# Fitting a helical binder to a mixed protein surface

How does a small protein cover exposed hydrophobic side chains while also accommodating the charged and polar groups beside them? Burying carbon is usually favourable, but a polar group stripped of water needs a new partner. This was the problem posed by a site on the proline-rich 28 kDa antigen from Nocardiaceae, approached here with a 77-residue, three-helix minibinder.

The target sequence, possibly a single domain of the protein: MTTREQSMQSVLQQQGVELVPVHLDECARFGLELPALPGWDLVPAHLFPHATAVLCSPADAVDGFVPNAAVLTGKLTRSLDPQTLLACGFGDSRALPEWIDVSYDRDPFCGLPSVSVAGRYEWDGRTLFARTRYVVVHHIVDQYLVQLTVTLPERVRSRLAWAADEFVDEVRIGRN

The starting binder: NFEENAEIAEKMLKKFVEEAEEIAEENKGEPEDVVREKVADLISERFKDILKGDNGDSQAILAAINYMLEVYYKIFG

Computed backbone of the complex, before any changes:
Amino acid sequence: MTTREQSMQSVLQQQGVELVPVHLDECARFGLELPALPGWDLVPAHLFPHATAVLCSPADAVDGFVPNAAVLTGKLTRSLDPQTLLACGFGDSRALPEWIDVSYDRDPFCGLPSVSVAGRYEWDGRTLFARTRYVVVHHIVDQYLVQLTVTLPERVRSRLAWAADEFVDEVRIGRN
Amino acid sequence: NFEENAEIAEKMLKKFVEEAEEIAEENKGEPEDVVREKVADLISERFKDILKGDNGDSQAILAAINYMLEVYYKIFG
């Protein structure tokens, strides 16, 4: 087996850089637009003040687990080469318990440097499916790392795959 | 590191679950909006606590979201 990739936090620490969480209204300035997910609720922002946005589908809960879609956006305290950030883009996911890759790519997204990874893992006695995309955004003099993650119980993955695809693949980033 | 952050987040979340259920029980009979606001205040405070320590990585944050949504909708349906 190949050596597992470094975590994003480990790379940032080695570079002496932090991610400062940013709110959705700041993300709108670089053109971040979330897709509507029919049947999913936007979680009130004050519940998760350091997440950019959280959507969820309580009607699809399985054994109490609520399918959810999160945006975590951080501003870098100093700009880095996007390849340095994205070189570890699979490591956080692949370190999850019993992780099995389903798909991954390093293709640009909205013309921006990006990676995505999807897989299954074990969490709190559950088998979950997660799909994550990282996008590196430069805006004026600032650099942001945008993370989009959909988490579903594996039991409902086929029924809710449309939401994971829509959230991760149909988000818009960039100036029009 | 990842394993330490996940363990710290899980312990904090189990305590959070107990606190949220206590708020709901202590406020039995109050209007639902009042109970929602009290639970929302607890969620916001505990989420900030997660971010203050060495457990600020994204996987700990995502795990916290999973647990907090489960508790929130267990209480409010």
């Amino acid at each position: 087996m190949t050596t597992r990739e470094q975590s994003m936090q480990s790379v940032l620490q080695q570079q002496g850089v932090e991610l400062v969480p940013v709110h959705l209204d700041e993300c709108a300035r670089f053109g971040l637009e979330l897709p509507a997910l029919p049947g999913w609720d936007l979680v009130p922002a004050h519940l998760f003040p350091h997440a950019t946005a959280v959507l969820c589908s309580p009607a699809d809960a399985v054994d109490g687990f609520v399918p959810n879609a999160a945006v975590l956006t951080g501003k870098l305290t100093r700009s880095l080469d996007p390849q340095t950030l994205l070189a570890c883009g699979f490591g956080d996911s692949r370190a999850l318990p019993e992780w099995i890759d389903v798909s991954y790519d390093r293709d640009p997204f909205c013309g921006l440097p990006s990676v995505s990874v999807a897989g299954r893992y074990e969490w709190d006695g559950r088998t979950l499916f997660a799909r994550t995309r990282y996008v590196v955004v430069h805006h004026i003099v600032d650099q942001y790392l945008v993370q989009l993650t959909v988490t579903l119980p594996e039991r409902v993955r086929s029924r809710l795959a449309w939401a994971a695809d829509e959230f991760v693949d149909e988000v818009r980033i960039g100036r029009n | 590191n990842f394993e330490e952050n996940a363990e710290i987040a899980e312990k904090m979340l189990k305590k959070f679950v107990e606190e949220a259920e206590e708020i709901a029980e202590e406020n039995k009979g109050e209007p639902e909006d009042v109970v929602r606001e009290k639970v929302a205040d607890l969620i916001s405070e505990r989420f900030k606590d997660i971010l203050k320590g060495d457990n600020g990585d994204s996987q700990a944050i995502l795990a916290a979201i999973n647990y907090m949504l489960e508790v929130y909708y267990k209480i409010f349906g």

All structures were computed, so every effect on binding is a prediction, not a measurement. Each variant carried one or more swaps in the binder and was compared with the parent, the best design up to that point.

## F2L, L62K and Y72W

In the starting binder, Phe2 rested on target Leu96, Leu62 on target Leu72 and Thr149, and Tyr72 on target Leu47. Following F2L, L62K and Y72W, predicted binding was greatly reduced, and the parent stayed.

The variant could not be placed reliably on the target. Burying a lysine charge at position 62 was a plausible cause, although the three swaps were not separated.

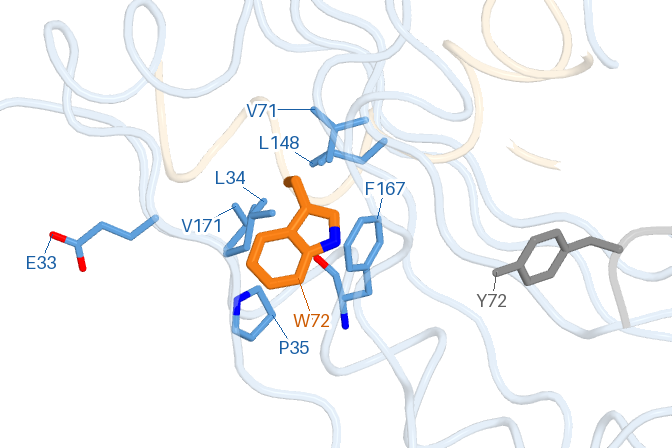
Y72W overlaid on the parent's pose near target Leu34, Val71 and Phe167, with the old side chain gray, the new one orange and target residues blue. Throughout, dashed lines are the polar contacts of just the one model drawn; the discussion ignores those that don't recur across predictions.

## I43F, M68I and Y73E

Binder Ile43 touched target Leu47 and Phe48, binder Met68 shared that phenylalanine, and binder Tyr73 covered target Cys56, Pro58 and Val66. With I43F, M68I and Y73E, modelled engagement persisted essentially unchanged, and the swaps were not kept.

Phe43 held only target Leu47, while Ile68 reached both Leu47 and Phe48. Glu73 lay against target Ala61 and Val66, and binder Asn55 gained contacts elsewhere. Gains and losses may have cancelled.

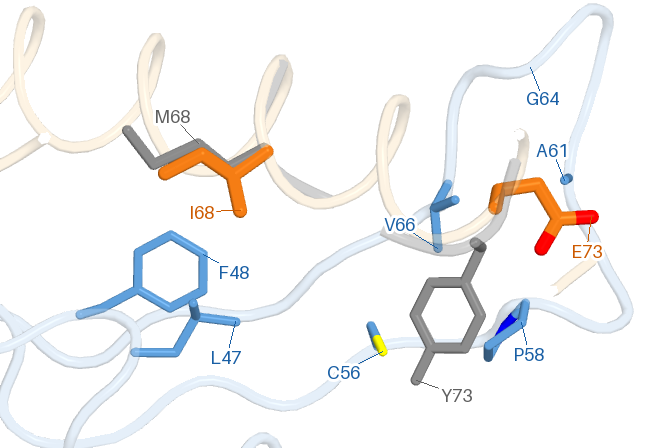
Y73E and M68I with target Leu47, Phe48, Pro58, Ala61 and Val66.

## I43T and Y67H

I43T shrank the isoleucine on target Leu47 and Phe48, and Y67H replaced a tyrosine lying against target Trp123 and Asp124. The interaction was predicted to be largely unaffected, so the parent remained.

Thr43 only grazed its partners, and His67 kept target Trp123 alone. Apparently the lost packing contributed little in this setting.

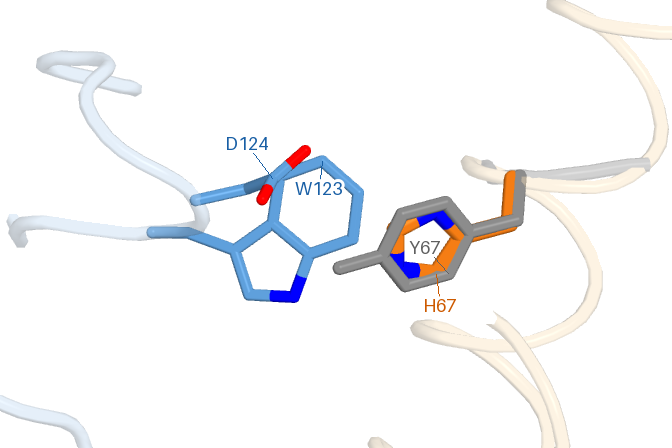
Y67H beside target Trp123 and Asp124.

## I43L and L69K

I43L reshaped the same isoleucine, while L69K replaced a leucine nestled among target Phe48, Cys56, Val66 and Asn68. The pair amounted to a large downgrade in predicted binding and was dropped.

No dependable complex emerged. Since position 43 had tolerated larger and smaller residues in other combinations, suspicion fell on Lys69, whose charge would have entered a mostly nonpolar hollow.

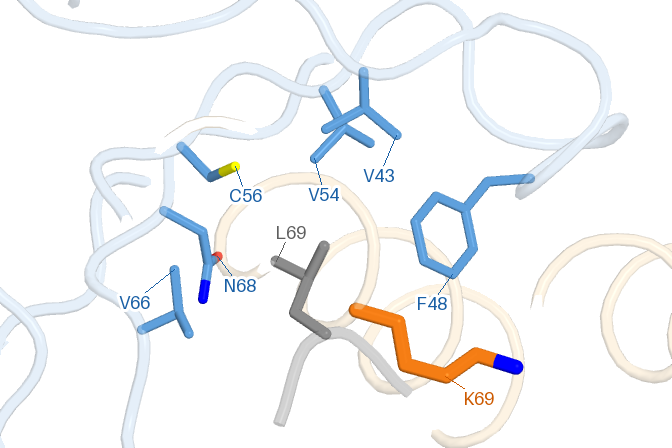
L69K overlaid on the parent's pose among target Phe48, Val54, Cys56, Val66 and Asn68.

## E37D and E70Q

Binder Glu37 had no lasting target contact. Binder Glu70 touched target Gly64 and formed a salt bridge with Arg126, close to the like charge of Asp124. E37D and E70Q left computed binding about where it was, and neither was carried forward.

Gln70 kept the glycine contact and hydrogen-bonded to target Arg126, while binder Lys14 paired with target Asp124. Neutralising position 70 may have removed attraction and repulsion in similar measure.

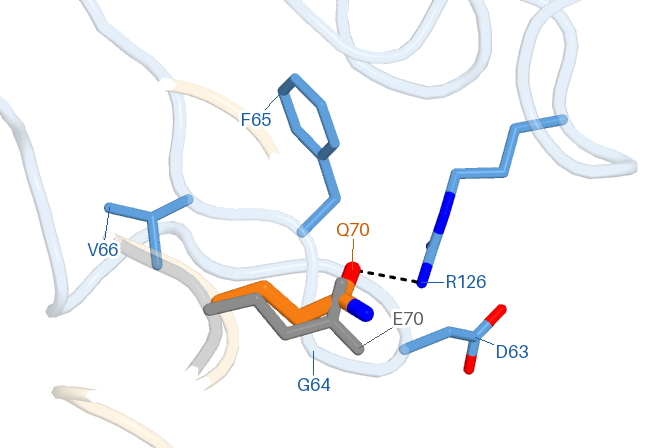
E70Q with target Gly64, Phe65 and Arg126.

## Y67K

Binder Tyr67 still held its ring against target Trp123 and Asp124. When Y67K was introduced alone, predicted binding improved greatly, and this variant became the parent.

Lys67 formed a salt bridge with target Asp124, despite the nearby positive charge of Arg126. Elsewhere, binder Asn5 gained a hydrogen bond to target Gln9. A flexible polar chain probably suited this charged spot better than an aromatic ring, with the charge pair a possible further benefit.

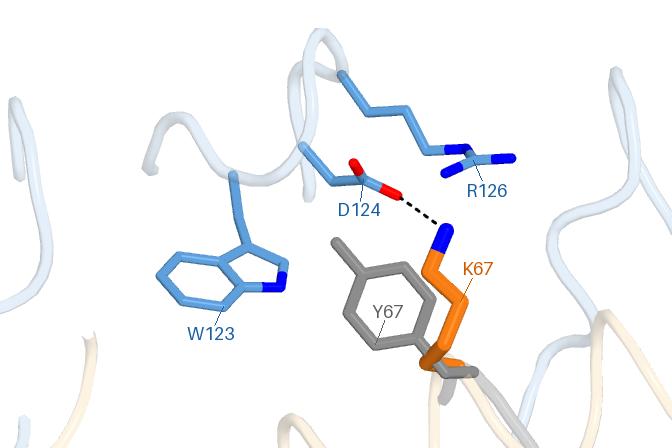
Y67K with target Trp123, Asp124 and Arg126.

## N5Y

Binder Asn5 now hydrogen-bonded to target Gln9. Following N5Y, modelled binding was sharply reduced, and the asparagine stayed.

Tyr5 found no stable partner. Contacts also shifted on helix 2, where binder Ile43 lost target Phe48 and binder Phe47 traded target Ala51 for His50. The larger ring may have changed how the whole binder sat, which could have mattered more than the hydrogen bond itself.

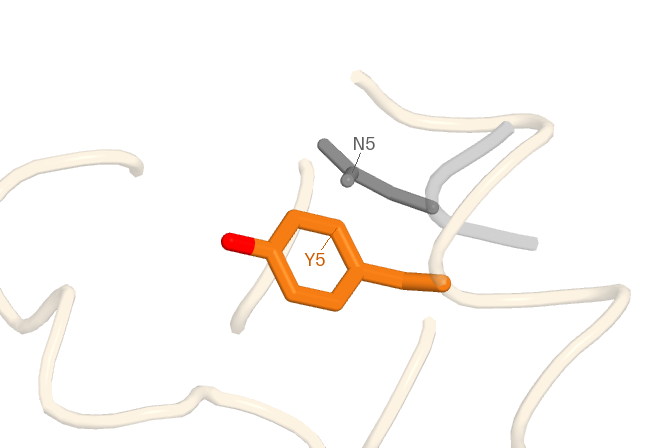
N5Y with the parent overlaid on the variant's pose and no target residue near enough to draw.

## L62Q

L62Q put an amide where the binder's leucine had met target Leu72 and Thr149. Predicted engagement persisted at about the same level, and the parent kept leucine.

Gln62 gave up that packing and hydrogen-bonded to target Asn68. A neutral polar group seemed acceptable here, probably because it found a partner.

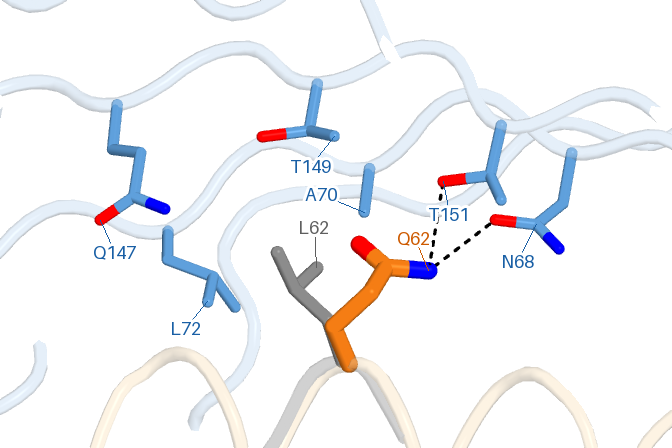
L62Q with target Asn68, Leu72 and Thr149.

## F47W and D57P

Binder Phe47 fitted against target Phe48, Pro49 and Ala51, while Asp57, in a binder loop, brushed target Gln9. Under F47W and D57P, the interaction was predicted to be disfavoured, and both were set aside.

Trp47 contacted target Phe48, Pro49 and His50, hydrogen-bonding to the histidine. Pro57 made no lasting contact, and binder Asn5 lost its bond to target Gln9. Either the larger ring or the stiffer loop could have been responsible.

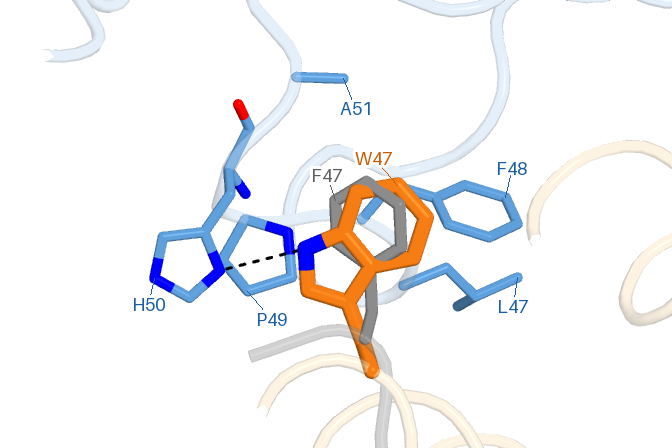
F47W against target Phe48, Pro49, His50 and Ala51.

## N55V, N66I and K67Q

Binder Asn55 hydrogen-bonded to the backbone of target Leu19. Binder Asn66 touched target Phe65 and bonded to Asn68, and binder Lys67 paired with target Asp124. Together, N55V, N66I and K67Q were roughly neutral for predicted binding and were not adopted.

Val55 made a backbone hydrogen bond to target Leu19 and leaned on it and Pro21. Ile66 met target Phe65 and Trp123, while Gln67 scarcely reached the target. Either new packing offset the lost salt bridge, or avoiding a ring at position 67 mattered more than having a charge.

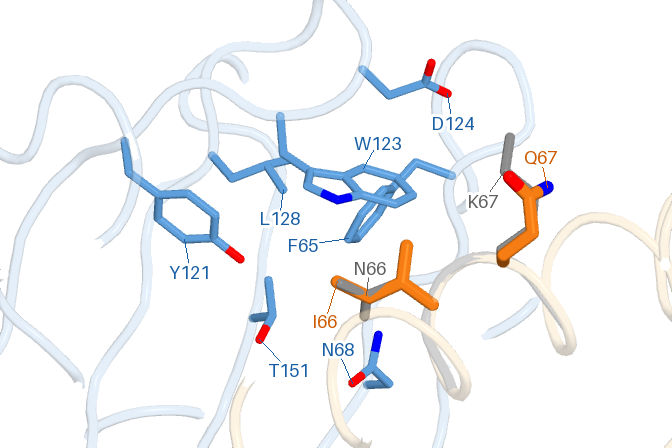
N66I and K67Q with target Phe65, Asn68, Trp123 and Asp124.

## E10K and A60L

Neither Glu10 nor Ala60 of the parent contacted the target consistently. E10K and A60L strengthened computed binding, and the variant became the new parent.

Both new side chains settled against target Trp123, although binder Asn5 lost its hydrogen bond. Leucine and the hydrocarbon stem of lysine can each cover part of an indole ring, so better burial of that tryptophan was the likely benefit. Their separate shares remained unknown.

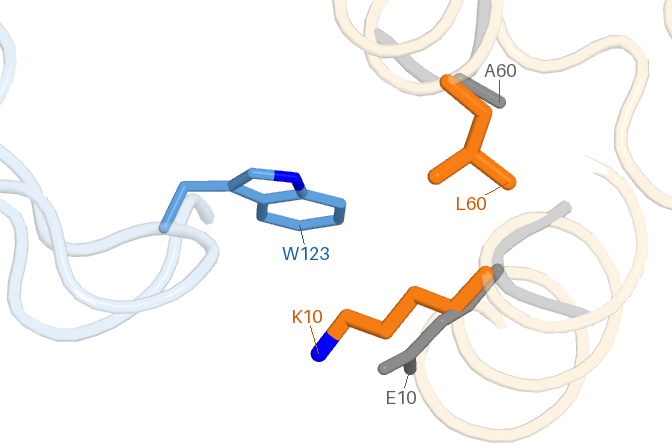
E10K and A60L with target Trp123.

## F2M and K67H

In this parent, binder Phe2 also touched target Trp123, and binder Lys67 still paired with target Asp124. When F2M and K67H were introduced, predicted binding declined steeply, and both were discarded.

Met2 merely skimmed target Ser7, and His67 had no steady partner. Losing aromatic packing and a salt bridge together could explain the decline, but neither swap could be singled out.

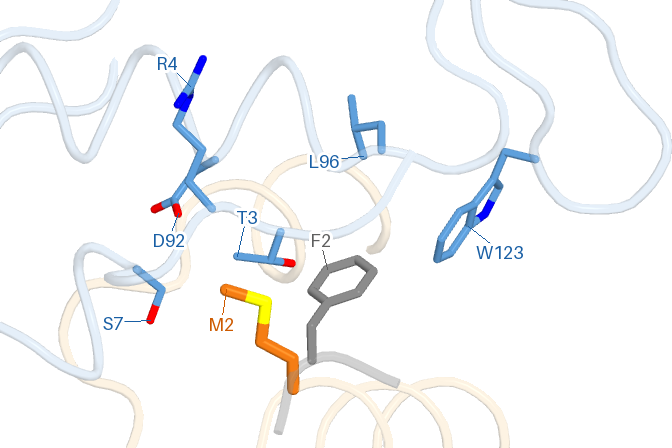
F2M with target Ser7, Leu96 and Trp123.

## L51V

Binder Leu51 leaned on target His50. Following L51V, modelled binding was essentially unaltered, and the parent was retained.

Val51 reached the same histidine, so a shorter hydrophobic side chain apparently sufficed. The bond from binder Asn5 to target Gln9 returned without evident benefit.

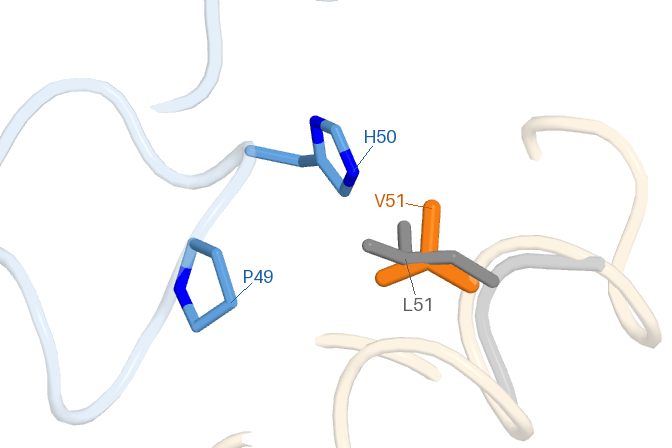
L51V beside target Pro49 and His50.

## A40W and K67Y

A40W enlarged an alanine touching target Leu47, and K67Y replaced the lysine paired with target Asp124. Predicted engagement waned markedly, leaving the parent in place.

Trp40 still touched target Leu47, but binder Ile43 no longer did. Tyr67 returned to target Trp123 and Asp124, while binder Lys10 left that tryptophan to pair with the aspartate. The earlier single swap at position 67 made tyrosine the likelier cause, though bulk at position 40 may have contributed.

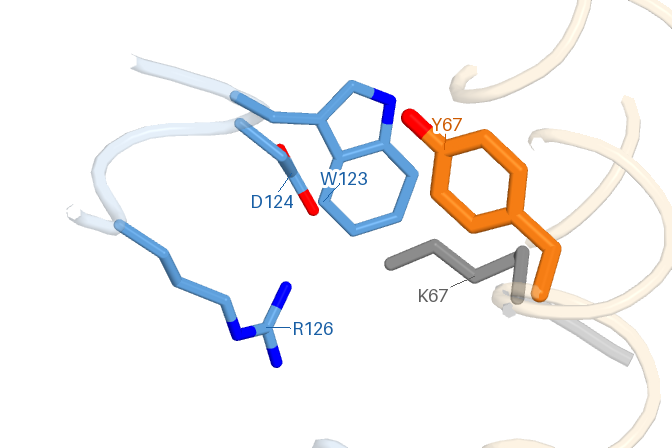
K67Y with target Trp123, Asp124 and Arg126.

## A40E, D54V and Q59Y

Binder Ala40 touched target Leu47, and the backbone of binder Asp54 hydrogen-bonded to target Gln9. Binder Gln59 bonded to target Ser93 and Tyr134 while resting on Leu96. Under A40E, D54V and Q59Y, the interaction was predicted to be favoured, and all three passed into the parent.

Glu40 lay along target His46 and Leu47, hydrogen-bonding to the histidine, whereas Val54 hardly reached Gln9. Tyr59 spread over target Asp92, Ser93 and Leu96 and bonded to Thr132. Binder Phe2 also gained target Ala95, Leu96 and Pro97. Broader packing with a hydrogen bond at positions 40 and 59 plausibly helped, though no swap was tested alone.

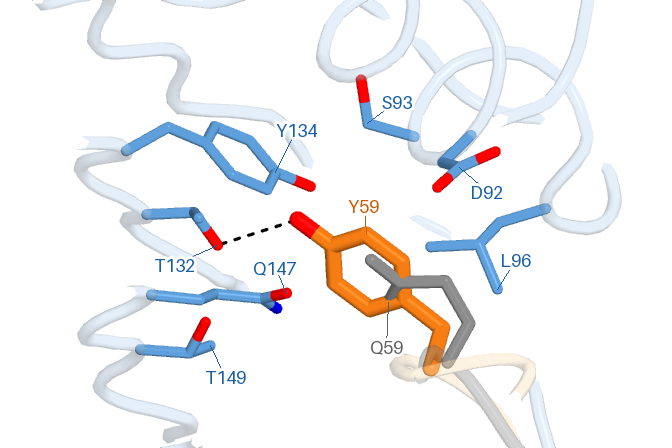
Q59Y with target Asp92, Ser93, Leu96, Thr132 and Tyr134.

## Y59Q and I65R

Y59Q removed that tyrosine from target Asp92, Ser93, Leu96 and Thr132, and I65R replaced an isoleucine seated on target Phe48 and Val54. This was a severe downgrade in computed binding, and the parent stood.

Gln59 kept only target Asp92 and Leu96, and binder Phe2 lost its added contacts. Arg65 stayed against the same nonpolar pair, where shedding water from its charge was probably costly. Both swaps may have contributed.

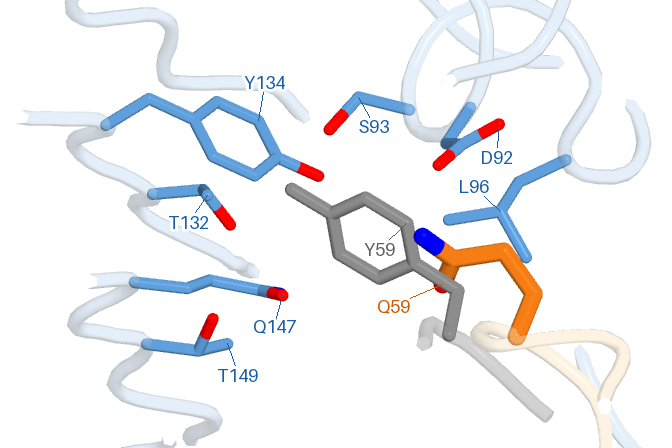
Y59Q with target Asp92, Ser93, Leu96 and Thr132.

## K10W and F47W

Binder Lys10 lay on target Trp123, and binder Phe47 on target Phe48, Pro49 and Ala51. K10W and F47W greatly weakened predicted binding and were not kept.

Trp10 met target Asp124 instead of the tryptophan. Trp47 bonded to the backbone of target Leu47 but lost Ala51, and binder Ile43 and Lys48 each lost some packing. The larger rings seemed to disturb an existing fit.

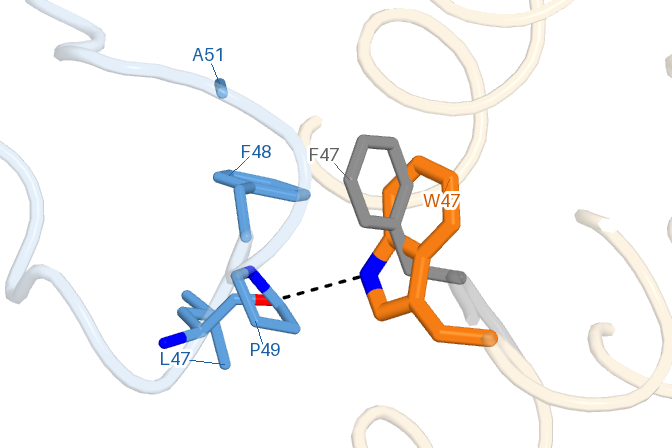
F47W with target Leu47, Phe48, Pro49 and Ala51.

## F2L and F47W

Binder Phe2 spanned target Ala95, Leu96, Pro97 and Trp123, while binder Phe47 held target Phe48, Pro49 and Ala51. When F2L and F47W entered the parent, modelled binding declined, so both phenylalanines stayed.

Leu2 only brushed target Ala95, and Trp47 kept just Phe48 and Pro49. Every variant containing F47W had fared worse, suggesting that tryptophan fitted poorly there, although it always came with another swap.

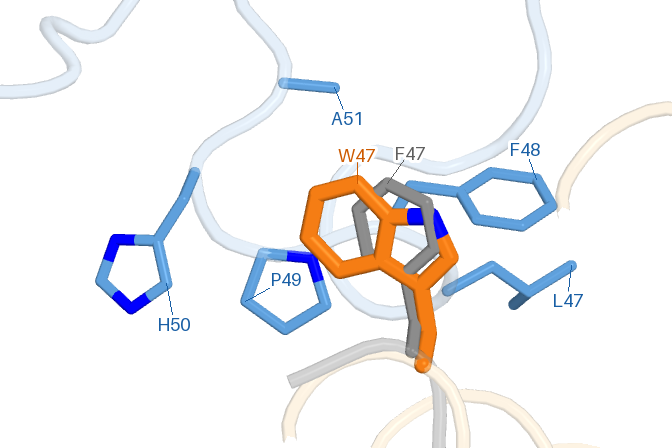
F47W with target Phe48, Pro49, His50 and Ala51.

## What the predictions favoured

The best design overall carried E10K, A40E, D54V, Q59Y, A60L and Y67K. It was predicted to bind far better than the start, with a confidently modelled interface.

Its sequence: NFEENAEIAKKMLKKFVEEAEEIAEENKGEPEDVVREKVEDLISERFKDILKGVNGDSYLILAAINKMLEVYYKIFG

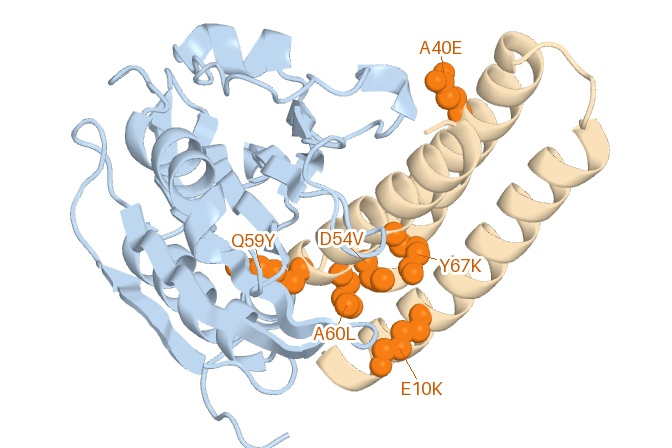
The whole final complex, with the target pale blue, the binder pale orange and side chains that differ from the start as orange spheres.

The predictions favoured a hydrophobic centre, with binder Ile61, Leu62, Ile65, Met68 and Leu69 covering target Phe48, Val54, Cys56 and Leu72. Beside it, binder Ile43, Phe47 and Leu51 followed the target from Leu47 to Ala51. Valine at position 51 and glutamine at 62 were each tolerated.

Around target Trp123, they favoured nonpolar cover from binder Phe2, Leu60 and probably the stem of Lys10. The clearest single preference was for lysine over tyrosine at position 67, facing target Asp124, though glutamine was tolerated alongside other swaps. Binder Glu40 and Tyr59, which arrived together with Val54, each combined packing with a hydrogen bond.

The predictions disfavoured tyrosine at binder positions 5 and 67. Less certainly, because the swaps came in groups, they argued against replacing Phe2, enlarging Phe47 to tryptophan, or placing a positive charge in the hydrophobic centre at position 62, 65 or 69.